# Minibinder variants against a SocA-like Panacea domain protein

The target is an antitoxin SocA-like Panacea domain-containing protein from Bacillota.

Target sequence: MGYNISVRGGVIMSNMMNFAEHIIAVANNNDKFITNLQLQKVMYFSMKTVNADKKFLQNLYDEPFKVWRYGPVVKSVYDKYKIFVSSPIIAQAEIVEDYNIFNDEILKFLDENPFDLVNRSHKEKKWKDNKYKIVFSTSDIEYSLEDVRINNV

Starting 70-residue minibinder: MPLVTLEELKESVKFIQENPELFSDDAVEFAKELAEILKKTEDIEKISKVFDADILFVKSLYQYAIKKLQ

Predicted starting complex, target first:
């Protein structure tokens, strides 16, 4: 299984970053706004719930979610879009054809209340067991793909 | 350089404290901690350096709530 490596502005992007851009592109194509907070939760819950084979997900998951105060966050994605603060992300973004299998999940979670998504992530064993390791806003505690895929709320 | 103003932060914290049922217990507890910090200092530059991601996400939740309730 090969890696999908994309270069934008001379920077090699992870598959997880390409997935984040796919999510933004799906939102754009459906005339929906998406914030940095929503992007993190939509990424997480779409990966948790999608019906896809394990090797596909293993290849996609080349940069981990980490345990942060408001739930799982991919740091590079957070850093890229934090300039928008709480406002909708206004960015050109590319559809990744292989990630179209997520589109139904993406749109479902984008329409959900972000309070509920954050609260749902806080009920997960991985977050609860590691929340005390959060220093200020963040931790370096990583979700494995198994942690993402397990339904143990 | 702070991404959130002091006024915006105070409004967000107040909203969480007044509407705790919308938030997780952990989010409410953090808002209490931040409220105590805000009693001691109004140095948003310093607060932002320590709590950058938390402040951004609190504001995001607050803005969603205001938009939804209007």
């Amino acid at each position: 299984m090969g890696y999908n490596i994309s270069v934008r502005g001379g920077v090699i992007m992870s598959n997880m970053m390409n997935f984040a851009e796919h999510i933004i592109a799906v939102a754009n194509n459906n005339d929906k706004f998406i914030t940095n907070l929503q992007l993190q939760k939509v990424m997480y819950f779409s990966m948790k719930t999608v019906n896809a084979d394990k090797k596909f997900l293993q290849n996609l998951y080349d940069e981990p979610f980490k345990v942060w105060r408001y739930g799982p966050v991919v740091k590079s994605v957070y850093d890229k879009y934090k300039i928008f603060v709480s406002s909708p992300i206004i960015a050109q973004a590319e559809i990744v054809e292989d990630y179209n299998i997520f589109n139904d999940e993406i749109l479902k979670f984008l329409d959900e209340n972000p309070f509920d998504l954050v609260n749902r992530s806080h009920k997960e064993k991985k977050w609860k067991d590691n929340k005390y390791k959060i220093v200020f806003s963040t931790s370096d505690i990583e979700y494995s793909l198994e942690d993402v895929r397990i339904n143990n709320v | 350089m702070p991404l959130v103003t002091l006024e915006e932060l105070k409004e967000s914290v107040k909203f969480i404290q007044e509407n705790p049922e919308l938030f997780s217990d952990d989010a409410v507890e953090f808002a209490k901690e931040l409220a105590e910090i805000l009693k001691k200092t109004e140095d948003i530059e310093k607060i932002s350096k320590v709590f950058d991601a938390d402040i951004l996400f609190v504001k995001s939740l607050y803005q969603y709530a205001i938009k939804k309730l209007q």

The site spans helices and loops of the target. It offers hydrophobic surface at Leu37, Tyr70, Val85, Phe115 and Phe136, positive charges at Arg69 and Lys82, and polar groups at Ser86, His122 and Ser137. The binder meets it mainly through helix 3, with help from helix 2 and loops.

All structures and binding outcomes here are computed predictions, with no experiment behind them. Each variant is made from the template, meaning the best design so far, and mutations are always in the binder.

## Variant 1: Val4Ala and Asp54Glu

Loop residue Val4 only grazes target Val85. Asp54, in helix 3, forms a salt bridge with target Arg69, hydrogen-bonds to Ser137 and rests against Tyr70. Versus the template, the pair is predicted to bind worse and is dropped.

No reliable binding pose emerges. The longer glutamate may misplace the carboxylate, but its effect cannot be separated from that of Val4Ala.

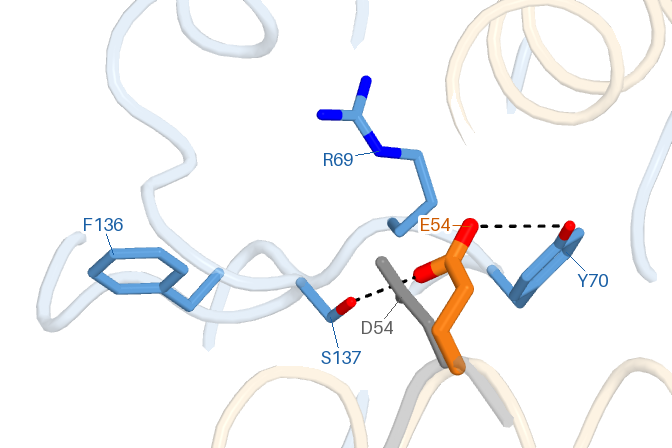
Asp54Glu beside target Arg69, Tyr70, Phe136 and Ser137, with the old side chain gray, the new one orange and target residues blue. Dashes in these pictures mark polar contacts in a single prediction; the discussion ignores those that don't recur across predictions.

## Variant 2: Tyr64Arg

Tyr64, late in helix 3, lies against target Asn113, Pro114 and Phe115. Predicted affinity following Tyr64Arg turns out lower, so tyrosine stays.

The variant cannot be placed with confidence. A flexible, charged side chain probably replaces a ring poorly on this largely nonpolar patch.

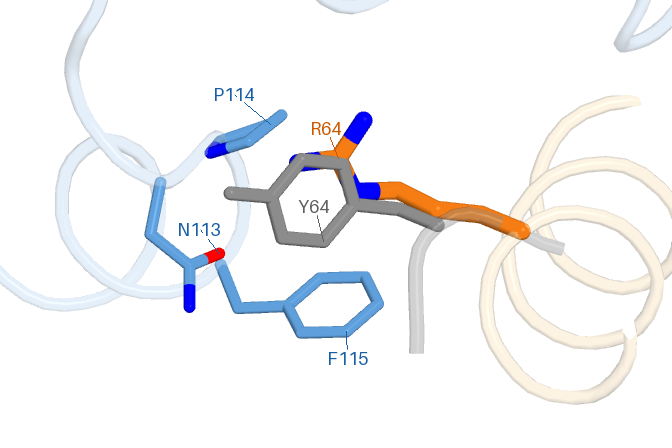
Tyr64Arg beside target Asn113, Pro114 and Phe115.

## Variant 3: Leu61Ala

Leu61, in helix 3, touches target Leu37, Tyr70, Pro114 and Phe115. Introducing Leu61Ala is expected to raise binding, and the variant becomes the template.

Ala61 reaches only target Phe115. Binder Phe57 now also meets that ring, and binder Asp26 gains a hydrogen bond to target His122, while a few contacts outside helix 3 disappear. The smaller side chain may relieve crowding and let the helix settle better.

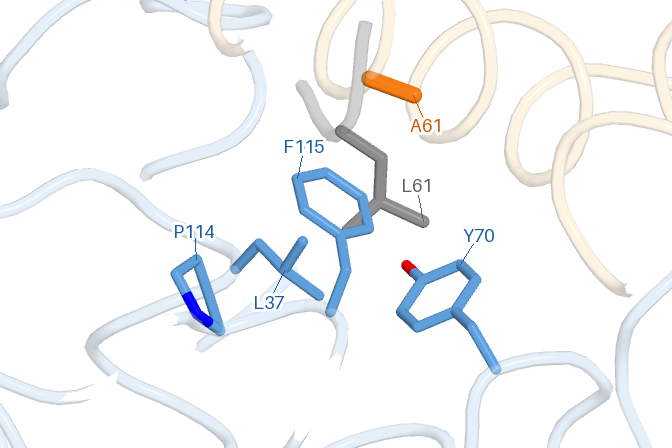
Leu61Ala among target Leu37, Tyr70, Pro114 and Phe115.

## Variant 4: Tyr64Val

This variant is built from the new template, where Tyr64 still covers target Asn113, Pro114 and Phe115. It is modelled as the weaker binder and is set aside.

Its pose is uncertain. Since both valine and arginine fall short, the patch seems to favor a broad ring over either a short hydrophobe or a long charged chain.

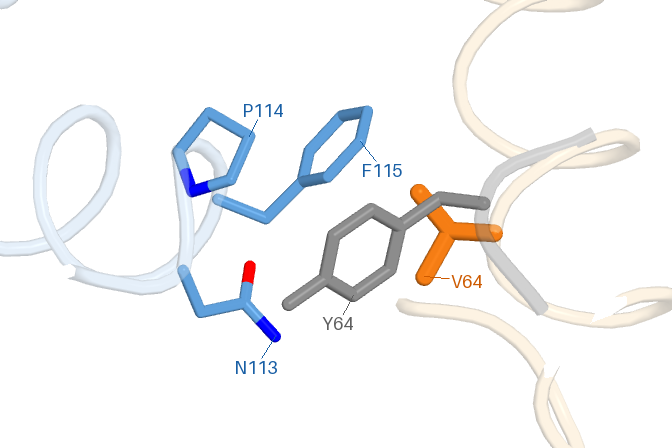
Tyr64Val beside target Asn113, Pro114 and Phe115.

## Variant 5: Ala53Thr and Phe57Met

In helix 3, Ala53 contacts target Trp68 and Tyr70, and Phe57 contacts target Leu37, Tyr70 and Phe115. Versus the template, the double mutant is predicted to bind far worse, and neither mutation is kept.

There is no dependable model of the complex. Threonine may fit poorly beside the target's rings, or methionine may lose aromatic packing; either or both could be responsible.

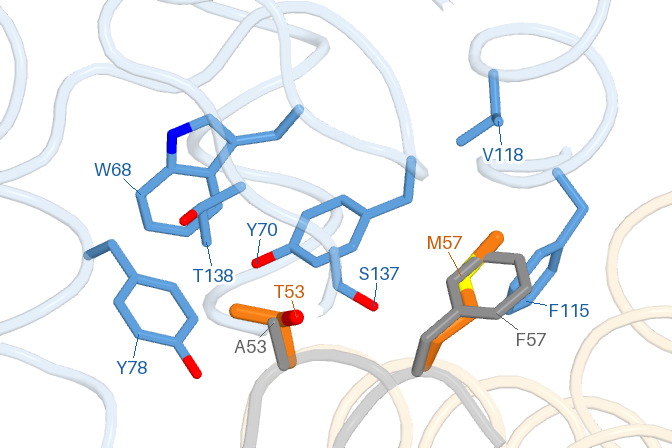
Ala53Thr and Phe57Met with target residues including Trp68, Tyr70 and Phe115.

## Variant 6: Ala53Pro

Ala53 sits early in helix 3, against target Trp68 and Tyr70. Computed affinity following Ala53Pro turns out higher, and proline joins Ala61 in the template.

Pro53 keeps both contacts and adds target Ser137. Proline is often tolerated near the start of a helix, where its ring may stiffen the backbone while adding a little surface.

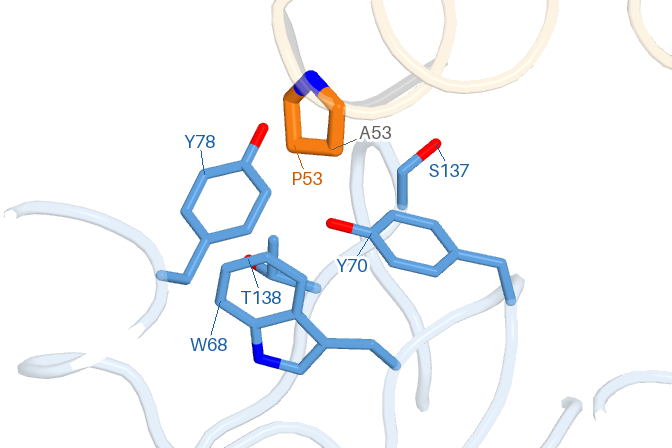
Ala53Pro with target residues including Trp68, Tyr70 and Ser137.

## Variant 7: Glu33Ala

Glu33, in helix 2, forms a salt bridge with target Arg69. Introducing Glu33Ala is expected to leave binding about intact, and the template stands.

Ala33 has no lasting target contact. Among other shifts, binder Asp52 gains hydrogen bonds to target Tyr78. The lost bridge may be worth little, or these shifts may offset it.

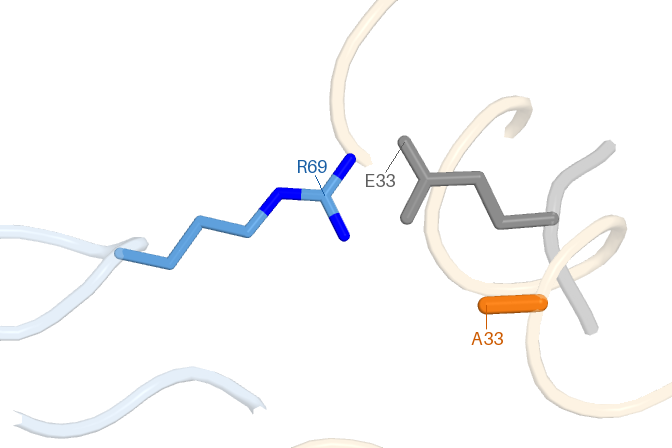
Glu33Ala beside target Arg69.

## Variant 8: Val50Leu and Phe51Leu

In the template, helix 3 residues Val50 and Phe51 both press against target Phe136. The double leucine variant is by far the weaker predicted binder and is dropped.

Both leucines merely brush that ring, although binder Asp52 gains a hydrogen bond to target Tyr78. Side-chain shape seems to matter here beyond hydrophobicity, but neither mutation can be singled out.

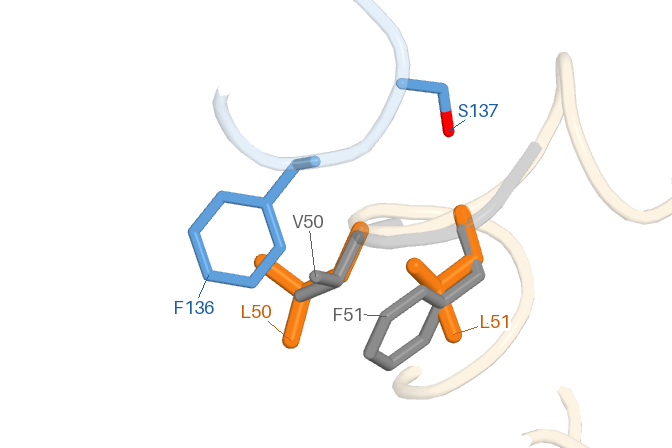
Val50Leu and Phe51Leu near target Phe136 and Ser137.

## Variant 9: Val4Ile

Val4, in the N-terminal loop, rests on target Val85 in this template. Versus the template, Val4Ile is predicted to bind far worse, so valine stays.

Ile4 holds no steady contact, and binder Leu3 shifts from target Lys82 to Val85. Despite gains elsewhere, binder Leu56 loses target Lys82 and binder Phe57 loses target Leu37. The extra bulk may displace the loop, though the contacts do not fully explain so large a loss.

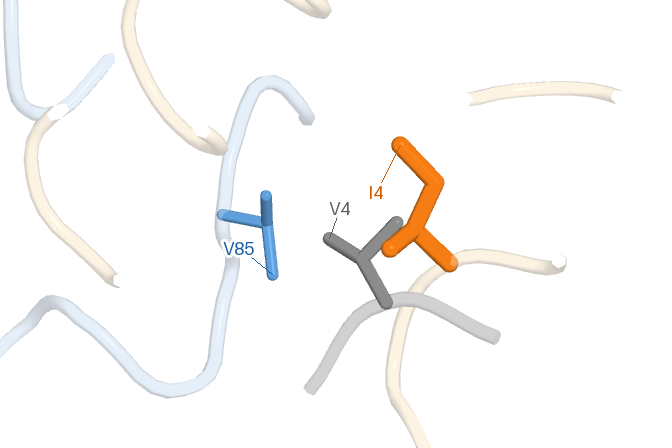
Val4Ile beside target Val85.

## Variant 10: Leu56Asp

Leu56, in helix 3, leans on target Tyr78 and Lys82. Predicted affinity following Leu56Asp turns out much lower, and leucine is retained.

No trustworthy pose is found. Even with a lysine nearby, aspartate probably loses nonpolar packing and pays for moving its charge out of water.

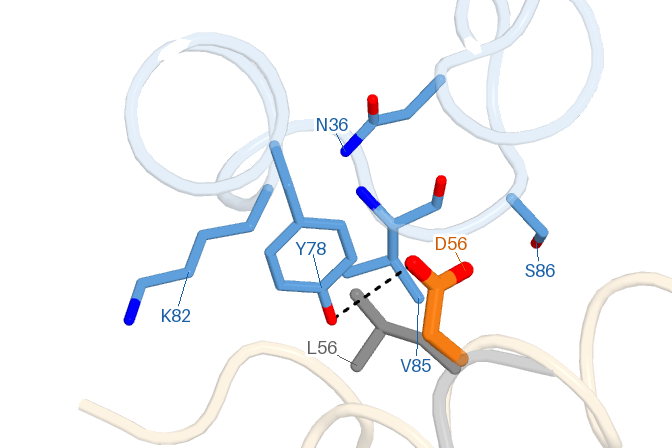
Leu56Asp with target residues including Tyr78, Lys82 and Val85.

## Variant 11: Phe30Thr and Phe51Tyr

Phe30, in helix 2, lies against target Arg69, and Phe51, in helix 3, against target Phe136. Introducing both mutations is expected to raise binding greatly, and both enter the template.

Thr30 hydrogen-bonds to target Arg69 and Tyr70, while Tyr51 stays on target Phe136. Binder Asp54 gains packing with target Tyr70; losses include the salt bridge from binder Asp52 to target Lys82. A small hydroxyl-bearing side chain plausibly suits the polar groups facing position 30, but the gain belongs to the pair.

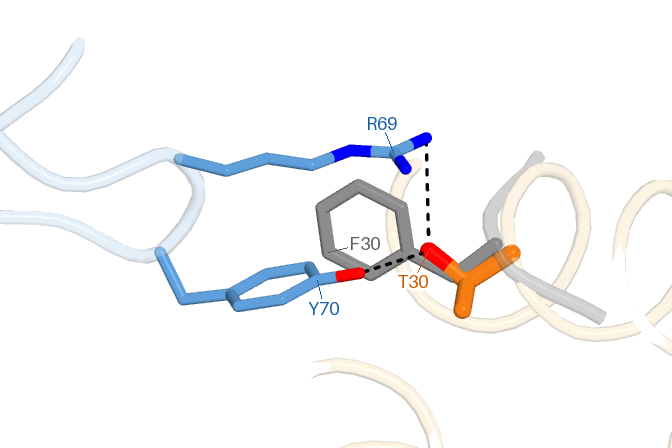
Phe30Thr beside target Arg69 and Tyr70.

## Variant 12: Phe57Tyr

This variant is built from the updated template, where Phe57 in helix 3 touches target Tyr70 and Phe115. It is modelled as neither stronger nor weaker and is not adopted.

Tyr57 keeps both partners and adds target Leu37 and Val118, while binder Pro53 loses target Ser137. Either ring apparently supplies the packing that matters.

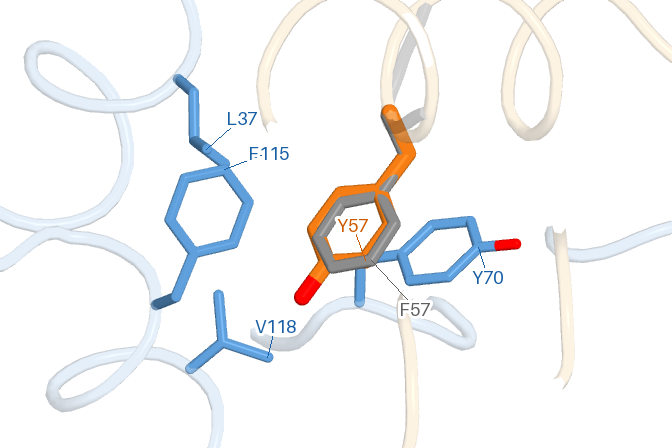
Phe57Tyr among target Leu37, Tyr70, Phe115 and Val118.

## Variant 13: Asp26His and Asp52Glu

Asp26, in helix 2, hydrogen-bonds to target His122. Asp52, in helix 3, only skims target Tyr78 and Lys82. Versus the template, the pair is predicted to bind about equally well, and both aspartates stay.

His26 keeps the hydrogen bond and adds packing against the same histidine, and Glu52 forms a salt bridge with target Lys82. Competition from water may leave these additions with little net value.

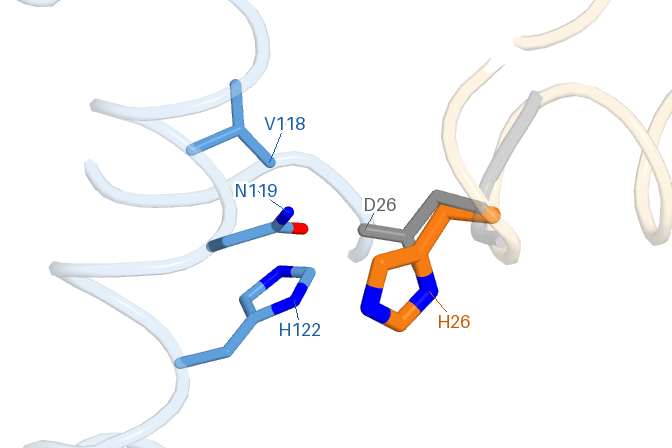
Asp26His near target Val118, Asn119 and His122.

## Variant 14: Val50Trp and Lys59Met

Along helix 3, Val50 touches target Phe136 and Lys59 touches target Val85. Computed affinity following the two mutations is essentially unchanged, and the template stands.

Trp50 and Met59 keep the same partners, with small rearrangements elsewhere. Methionine may stand in for lysine's nonpolar stem, and tryptophan's bulk reaches no additional target residue.

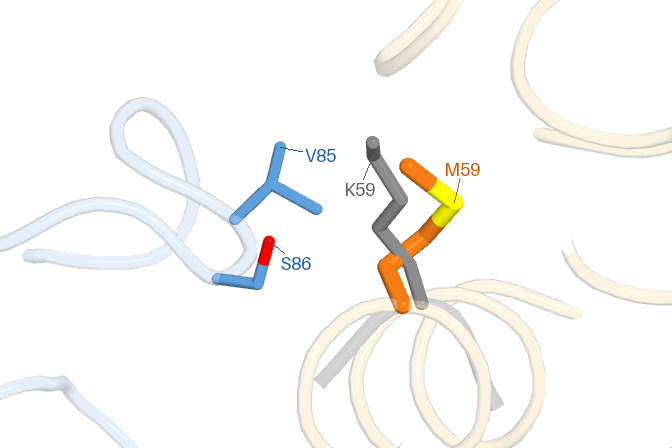
Lys59Met beside target Val85 and Ser86.

## Variant 15: Gln63Asp

Gln63, in helix 3, sits against target Ser86. Introducing Gln63Asp is expected to leave binding much as it is, so glutamine remains.

Asp63 keeps the contact and adds a hydrogen bond to that serine, perhaps only replacing one otherwise made with water.

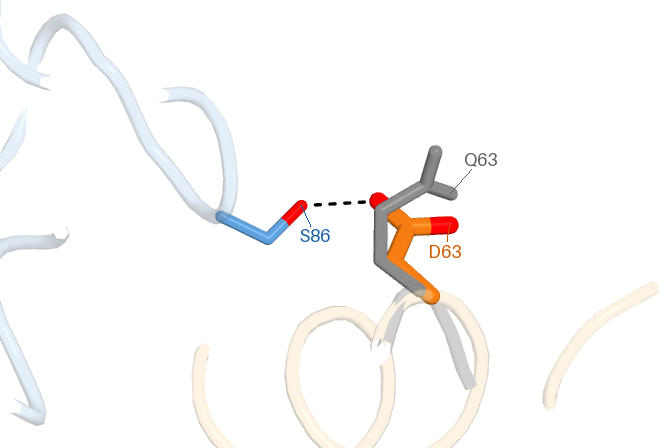
Gln63Asp beside target Ser86.

## Variant 16: Ser60Asn

In the template, helix 3 residue Ser60 makes only glancing contact with target Leu37, Val85, Ser86 and Phe115. The Ser60Asn variant is predicted to be neither stronger nor weaker and is not carried forward.

Asn60 fits against target Leu37 and Ser86 and hydrogen-bonds to the backbone of target Val85. The cost of partly burying an amide may cancel these gains.

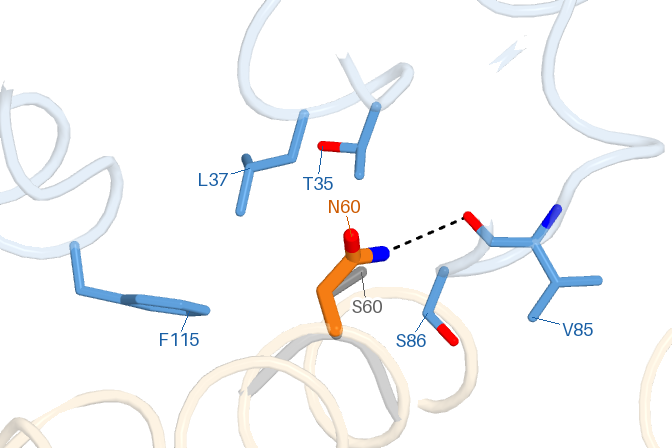
Ser60Asn with target residues including Leu37, Val85 and Ser86.

## Variant 17: Asp26Leu

Asp26 links helix 2 to target His122 through a hydrogen bond. Versus the template, Asp26Leu is modelled to bind about equally well, and aspartate stays.

Leu26 instead lies against target Arg69 and Tyr70, while binder Thr30 loses its hydrogen bond to that arginine. New packing may roughly balance the lost polar contacts.

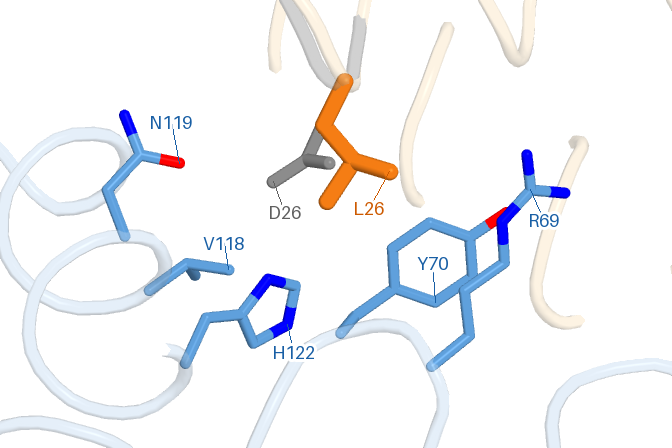
Asp26Leu with target residues including Arg69, Tyr70 and His122.

## Variant 18: Glu29Asp

Glu29, in helix 2, scarcely reaches target Arg69. Predicted affinity following Glu29Asp turns out about the same, and the template is retained.

Asp29 is just as marginal, and binder Pro53 loses contact with target Ser137. Keeping the charge at the rim of the interface probably changes little.

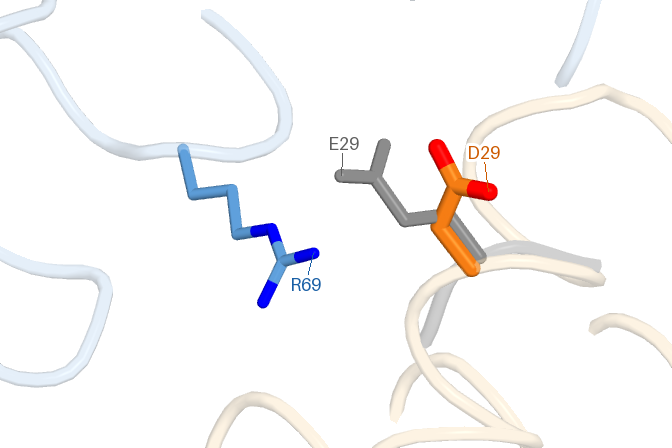
Glu29Asp near target Arg69.

## The final design and what the target wants

The best design overall is variant 11, carrying Phe30Thr, Phe51Tyr, Ala53Pro and Leu61Ala. It is predicted to bind far better than the start, with a confidently modelled interface.

Final sequence: MPLVTLEELKESVKFIQENPELFSDDAVETAKELAEILKKTEDIEKISKVYDPDILFVKSAYQYAIKKLQ

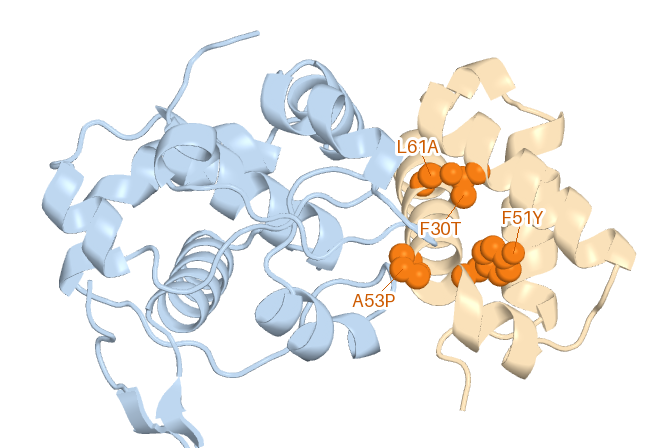
The final complex, with the target pale blue, the binder pale orange and side chains that differ from the start as orange spheres.

The predictions favor an interface carried by binder helix 3, with rings facing the target's aromatic residues. Binder Tyr64 covers target Pro114 and Phe115, phenylalanine or tyrosine at 57 meets target Tyr70 and Phe115, and a ring at 51 joins Val50 against target Phe136. Between them, the binder does best with proline at 53, leucine at 56 and a small alanine at 61. In its N-terminal loop, valine is favored at position 4, against target Val85.

Around target Arg69 and Tyr70, the favored design uses short polar side chains, Thr30 and Asp54. The evidence for these two, as for binder positions 50 and 51, comes only from paired mutations.

The predictions argue against arginine or valine at binder position 64, aspartate at 56 and isoleucine at 4. They also disfavor three pairs: Val4Ala with Asp54Glu, Ala53Thr with Phe57Met, and Val50Leu with Phe51Leu. Binder positions 26, 29, 33, 52, 59, 60 and 63 tolerate the substitutions tried, but extra hydrogen bonds or salt bridges there bring no clear predicted gain. Fit at the central positions appears to matter more than the number of contacts.